Student: The target is the putative pterin-4-alpha-carbinolamine dehydratase from Limnohabitans sp. 103DPR2.

Target sequence: MTLERLDPDQIEACMKNLHQWQHAVSESCITKEWRFANFKTAIAMLVKVSELAEQHNHHPEMVSAYTTVRIKLWTHDVQGLSTKDFELAQAIDNLVAQVF

Starting binder: MPLAVLEIYLVDNPRRALRNLRRRVGDPEFAELEPEAIERHRERPDSPYAVVAEVLEDFADRNPDGRFRIRLRPPDN

Predicted complex (target, then binder):
């Protein structure tokens, strides 16, 4: 089974299933930012996303600055985006909707 | 498998921003690494974010109103 880089049409289709993620074309990644009520809540989000990352065996870059969290997803092995990026992005959106 | 990179920047009020502290899990050049987090990672090297989540929870409990910047990134994604 080979993980494959998505082409622009596939990326566009996958993006339609997500909520407010941005495709940073020049960096070949997708990103999203959230603002939470306080620092402890922002950290709780990082913790729960870390658990999702282990479950998916796919690990995002995450930056927390006080109450703001930014997540960046890409797939190094294909030097771009793969279905793993979109599967994890969808799981993160679901997590936030259900828990936060 | 290499350790995940965890960077924690301690940011005081604006007058003290230049005294930011930097913390990296798995980077031997930064003396502020928490020894327990390093040991837990050595015991579970294939789960780069599991130990970091535990360290982050403990850190947040000790610093509830924290003015920190935290960056977590994989060694290779």
């Amino acid at each position: 089974m080979t993980l494959e880089r998505l082409d622009p049409d596939q990326i566009e289709a996958c993006m339609k299933n997500l909520h407010q993620w941005q495709h940073a074309v020049s960096e070949s990644c997708i990103t999203k930012e959230w603002r939470f009520a306080n620092f402890k809540t922002a950290i709780a989000m990082l913790v729960k996303v870390s658990e999702l990352a282990e479950q998916h065996n796919h690990h995002p870059e995450m930056v927390s600055a006080y109450t703001t969290v930014r997540i960046k997803l890409w797939t190094h092995d294909v030097q771009g985006l793969s279905t793993k990026d979109f599967e994890l992005a969808q799981a993160i959106d679901n997590l936030v909707a259900q828990v936060f | 498998m290499p350790l995940a990179v965890l960077e924690i920047y301690l940011v005081d009020n604006p007058r003290r921003a230049l005294r930011n502290l930097r913390r990296r899990v798995g980077d031997p050049e930064f003396a502020e690494l928490e020894p327990e987090a390093i040991e837990r990672h050595r015991e579970r090297p294939d789960s780069p974010y599991a130990v970091v989540a535990e360290v982050l929870e403990d850190f947040a409990d000790r610093n509830p109103d924290g003015r920190f910047r935290i960056r977590l990134r994989p060694p290779d994604n």

Tutor: All structures and binding effects here are computed predictions, not measurements.

Student: The first step is L56K+A60D in the binder. What do the old residues touch?

Tutor: Both meet target I43 from helix 3: A60 rests against it and L56 grazes it. Predicted binding is weaker, with no reliable pose. Charges beside a hydrophobic side chain may be costly, though neither replacement is isolated.

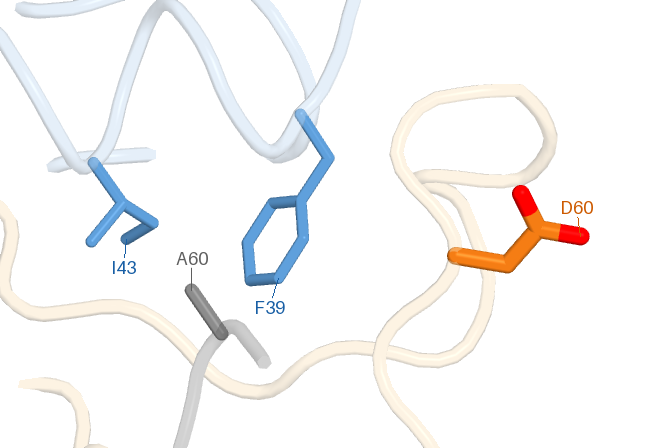
A60D near target F39 and I43, overlaid on the earlier pose, with the old side chain gray, the new one orange and target residues blue. The close-ups each come from a single predicted structure, whose polar contacts are dashed; the discussion ignores those that don't recur across predictions.

Student: What about A60Y+L72Y?

Tutor: A60 lies against target I43, and L72, in strand 2, pairs its backbone with target M62. The calculation disfavors the variant and leaves its placement uncertain. Either ring could crowd the interface.

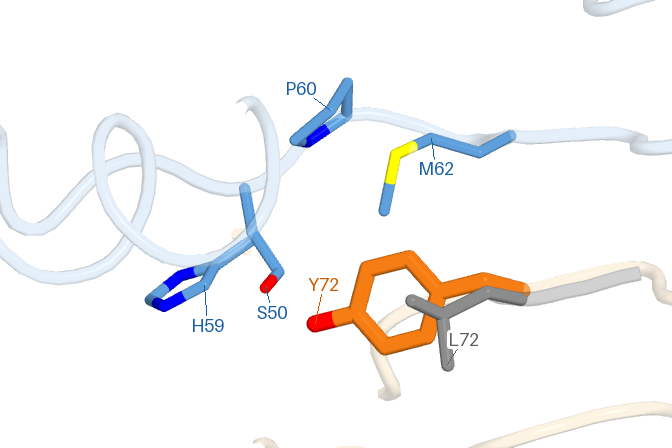
L72Y with target S50, H59, P60 and M62.

Student: And L56F+R69E?

Tutor: L56 skims target I43, while R69 lightly touches target V63, S64 and A65. Predicted affinity decreases, and no dependable pose emerges. Such faint original contacts don't explain the loss.

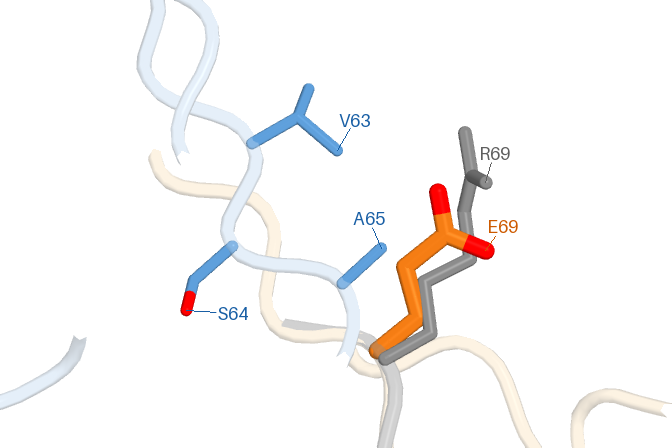
R69E with target V63, S64 and A65.

Student: How does Y49I+D65I fare?

Tutor: Y49, in helix 3, nestles against target S50, A53, H59 and M62 and hydrogen-bonds to the backbone of target P60. Loop residue D65 brushes target Y66. The variant is predicted to bind more weakly, without a clear docking position. Isoleucine lacks tyrosine's ring and hydroxyl, a plausible cause, although position 65 changes too.

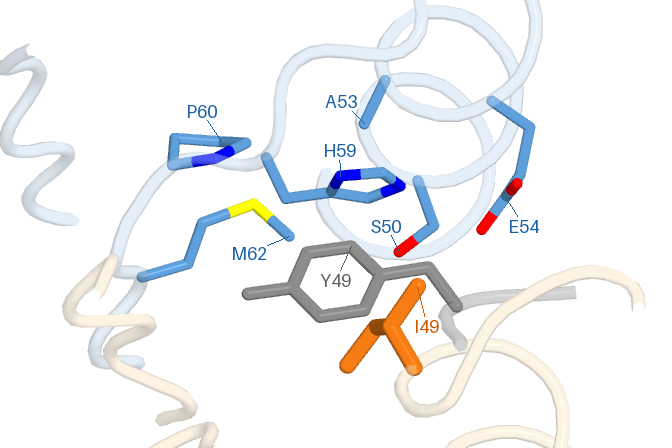
Y49I overlaid on the earlier pose, with target S50, A53, E54, H59, P60 and M62.

Student: What happens with E57M+I70T?

Tutor: E57 leans on target V47. I70, in strand 2, contacts target F39 and I43 and pairs its backbone with target S64. Predicted binding weakens, and the pose is unresolved. Smaller, polar threonine may cover those hydrophobic residues poorly, but methionine could contribute.

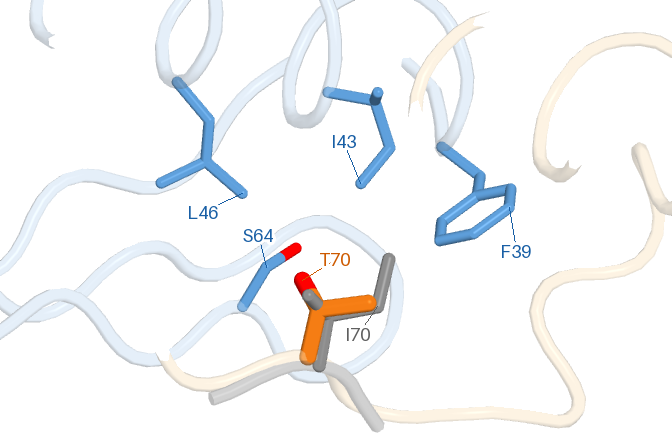
I70T with target F39, I43, L46 and S64.

Student: And G66W+I70Y?

Tutor: G66 sits in a loop, just reaching target F39 and Y66, while I70 lies against target F39 and I43. This pair is disfavored by the calculation, with no trustworthy pose. Tyrosine may fit poorly, or the loop may need glycine's flexibility.

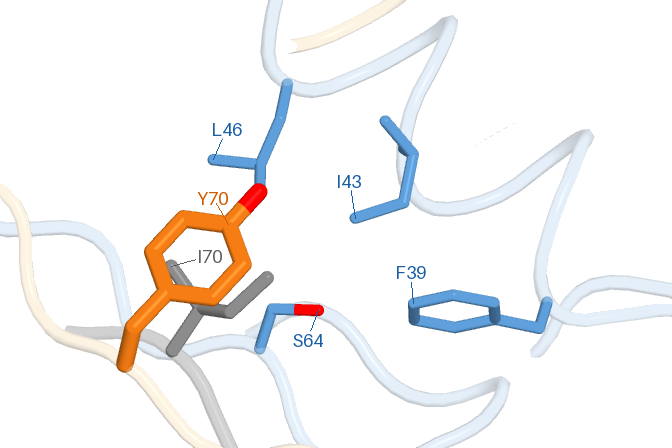
I70Y with target F39, I43, L46 and S64.

Student: What does F68T+R73Y do?

Tutor: Both are in strand 2. F68 contacts target F39 and pairs its backbone with target Y66, and R73 grazes target E61. Predicted affinity decreases, and the binder has no settled position. Losing either an aromatic contact or a positive charge near glutamate could be responsible.

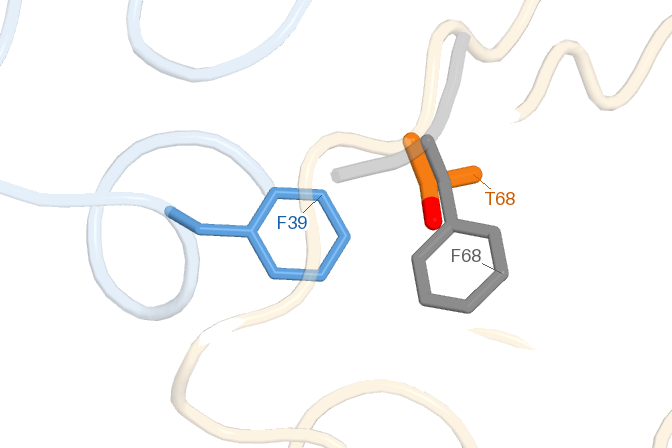
F68T with target F39.

Student: How about A53I+R73P?

Tutor: Binder A53 rests on target V47, and R73 lightly touches target E61. Binding is predicted to be weaker, with the pose uncertain. Isoleucine may crowd the helix contact, while proline, lacking a backbone NH, may distort the strand.

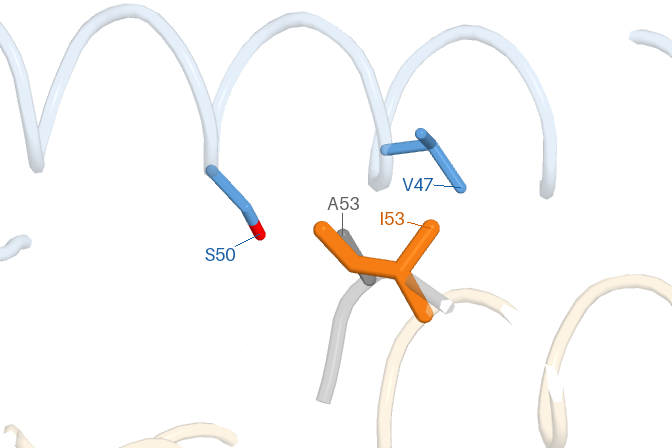
A53I with target V47 and S50.

Student: And I70T+N77L?

Tutor: I70 covers target F39 and I43, and terminal N77 hydrogen-bonds to the backbones of target H59 and W74. The calculation disfavors this variant and cannot place it reliably. Every variant altering I70 loses ground, suggesting that isoleucine fits well, but each carries another replacement. Here leucine also removes a side chain able to hydrogen-bond.

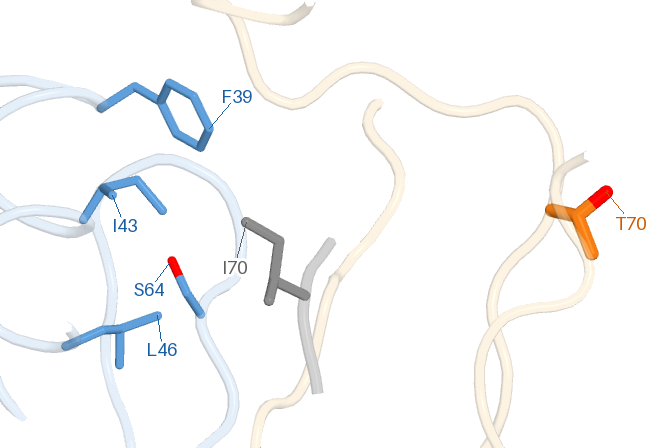
I70T overlaid on the earlier pose, with target F39, I43, L46 and S64.

Student: What about S47R?

Tutor: S47, in a loop before helix 3, only brushes target E54. Predicted affinity increases, so this becomes the parent sequence. R47 now lies against that glutamate. Its longer reach and positive charge probably suit this acidic stretch, though no salt bridge appears at this step.

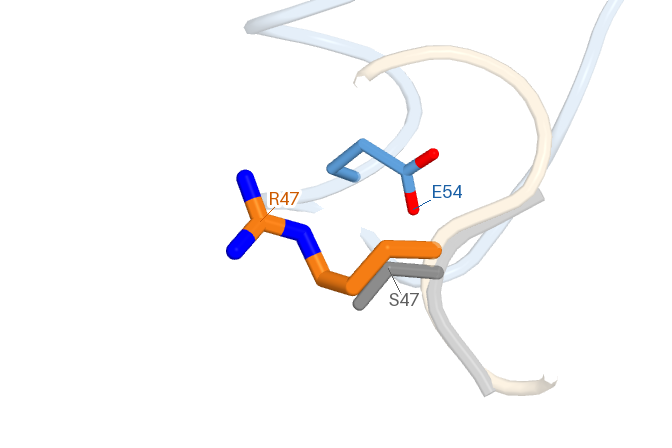
S47R with target E54.

Student: What does A60I do on that parent sequence?

Tutor: A60 sits against target I43. Predicted binding is much weaker, and no reliable pose remains. Even a hydrophobic replacement is poorly tolerated. Together with the aspartate and tyrosine variants, this suggests there is little room beyond alanine.

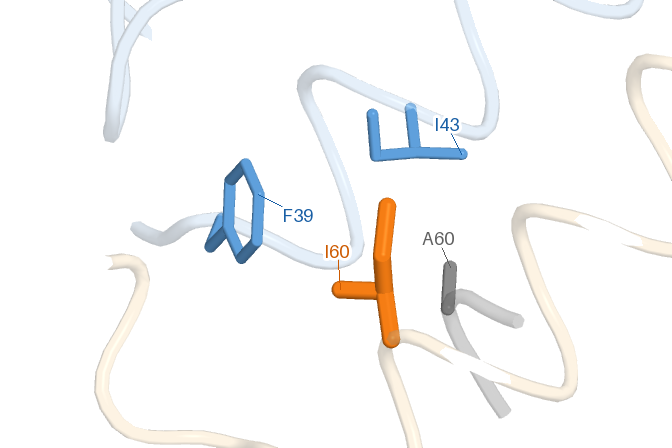
A60I with target F39 and I43.

Student: And L72S?

Tutor: In this parent sequence, L72 contacts target L46 as well as pairing with the backbone of target M62. The variant is predicted to bind more weakly, in no well-defined position. Serine can make the same backbone bonds, so leucine's hydrophobic shape probably matters.

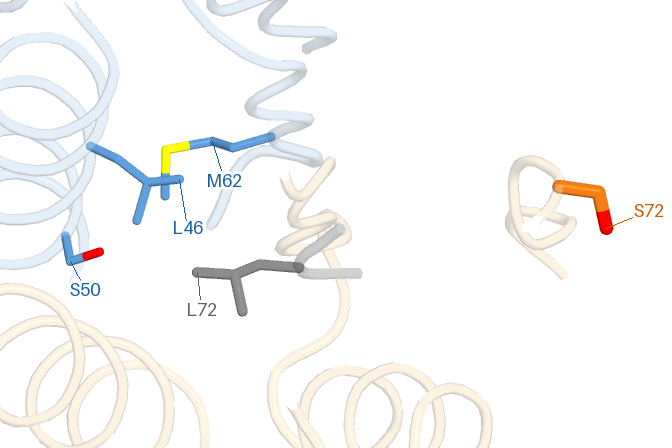
L72S overlaid on the earlier pose, with target L46, S50 and M62.

Student: How does R47F+R71Y fare?

Tutor: R47 lies against target E54, while R71, in strand 2, forms a salt bridge with target E61 and touches target V63. Predicted affinity decreases, with no convincing pose. Two positive charges near glutamates give way to rings, which may suit this surface less well, but their effects can't be separated.

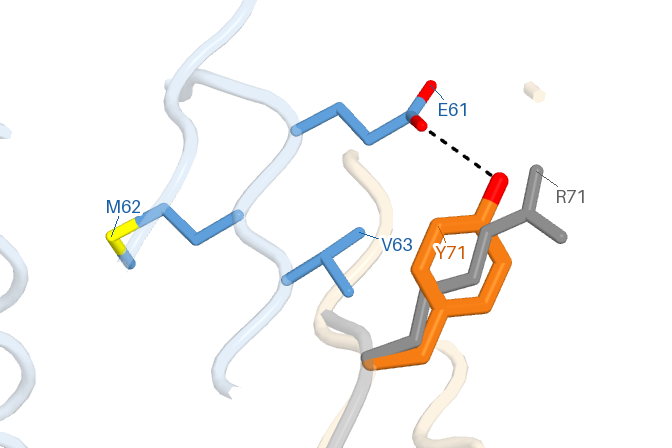
R71Y with target E61, M62 and V63.

Student: What about Y49P?

Tutor: Y49 touches target S50, E54, H59, P60 and M62, with hydrogen bonds to E54 and P60. The calculation strongly disfavors proline and finds no dependable pose. Proline removes both the ring and the backbone NH, so it probably dismantles an anchor.

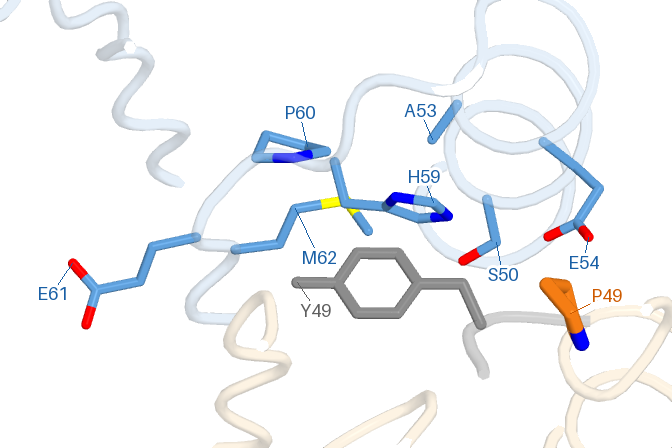
Y49P with target S50, A53, E54, H59, P60, E61 and M62.

Student: And E54K+E57A in the binder?

Tutor: Both are in helix 3, where binder E54 has no steady contact and E57 leans on target V47. Predicted binding is stronger, and both replacements join the parent sequence. K54 now contacts V47, A57 grazes target I43 and V47, and binder R44 and R47 form salt bridges with target E51. Binder Y49 shifts its packing from target E54 to target A53, while binder A53 and A60 lose their contacts. Shedding negative charge probably helps beside this acidic helix, though neither replacement earns the credit alone.

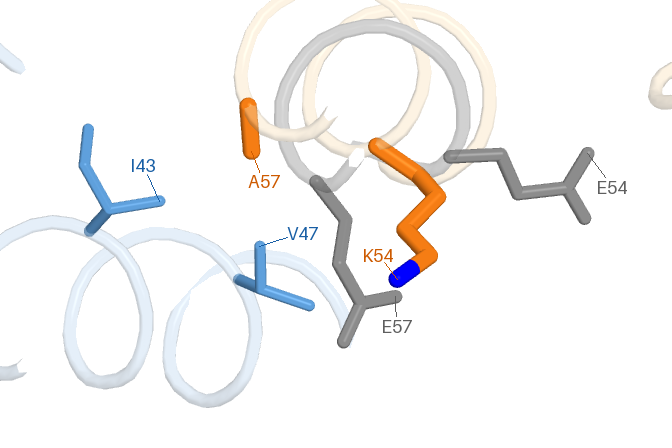
E57A and E54K with target I43 and V47.

Student: What happens with D61L+R71T?

Tutor: D61, in helix 3, has no steady contact in this parent sequence. R71 bridges to target E61 and touches target V63. The variant is predicted to bind more tightly and becomes the parent sequence. L61 settles against target F39, K40 and I43, while T71 keeps the V63 contact without the salt bridge. Covering that largely hydrophobic patch may be the gain.

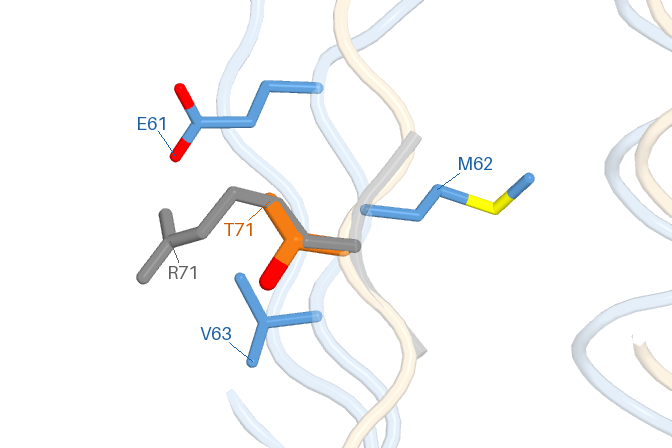
R71T with target E61, M62 and V63.

Student: And L61D, with T71 retained?

Tutor: L61 covers target F39, K40 and I43. Predicted affinity decreases sharply. D61 forms a salt bridge with K40, but binder P64, I70 and N77 lose their contacts with target F39, L46 and H76, respectively. This isolates leucine's contribution: hydrophobic packing here appears worth more than the charge pair. L61 stays.

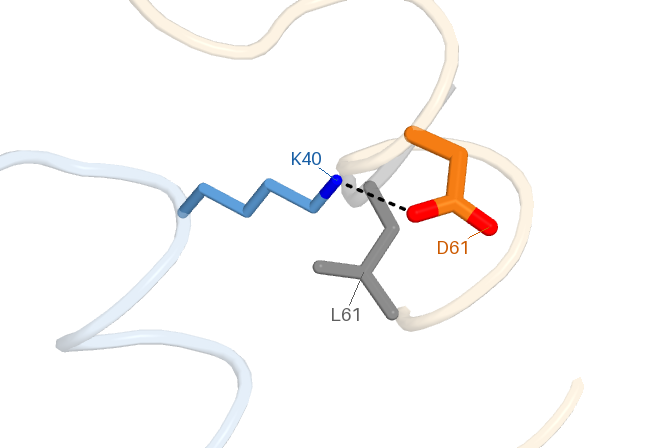
L61D with target K40, with the old binder overlaid on the new pose.

Student: What about A50L+L72T?

Tutor: A50, in helix 3, rests on target S50 and E54, and its backbone hydrogen-bonds to E54. L72 pairs with target M62. Predicted binding is far weaker. L50 keeps its hydrogen bond and contacts target S50 and E51, T72 adds hydrogen bonds to the backbones of target P60 and M62, and binder L10 reaches target H59. However, R44 loses its salt bridge, and Y49 loses its target A53 contact and its bond to P60. Either replacement may shift the binder enough to loosen these anchors.

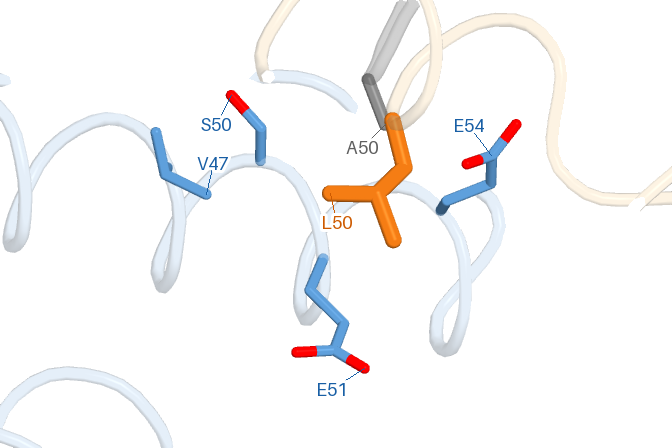
A50L with target V47, S50, E51 and E54.

Student: Which design is best overall?

Tutor: The one carrying S47R+E54K+E57A+D61L+R71T. Its predicted binding is much stronger than the starting binder's, and its interface is modelled with confidence.

Final sequence: MPLAVLEIYLVDNPRRALRNLRRRVGDPEFAELEPEAIERHRERPDRPYAVVAKVLADFALRNPDGRFRITLRPPDN

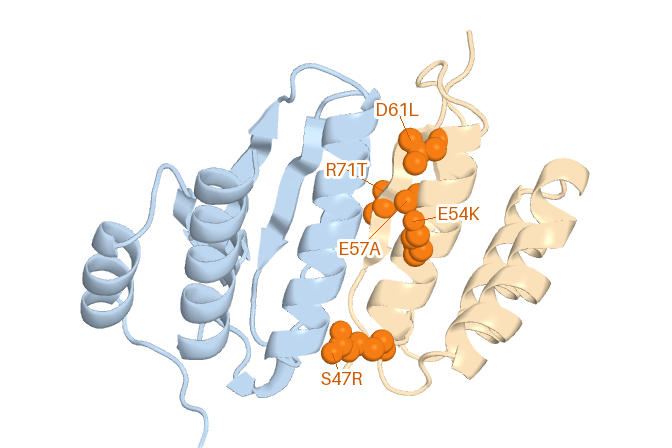
The final complex, with the target pale blue, the binder pale orange and side chains that differ from the start as orange spheres.

Student: So what does this target want from a binder?

Tutor: The predictions favor hydrophobic cover for target F39, I43 and L46, supplied by binder L61, P64 and I70. They favor tyrosine at binder position 49, against target S50, A53, H59 and M62 and bonded to the backbone of P60. The acidic target E51 and E54 suit positive neighbors, binder R44 and R47, with K54 and A57 replacing nearby glutamates.

Binder I70 and L72 pair their backbones with target S64 and M62. Beyond them, binder R73 bridges to target E61 and P74 rests against target H59, P60, E61 and W74. Arginine at binder position 71 appears dispensable.

The calculation argues against enlarging binder A60, putting proline at 49, serine at 72 or aspartate at 61. Paired replacements also suggest, less firmly, keeping binder A50 small and I70 unchanged.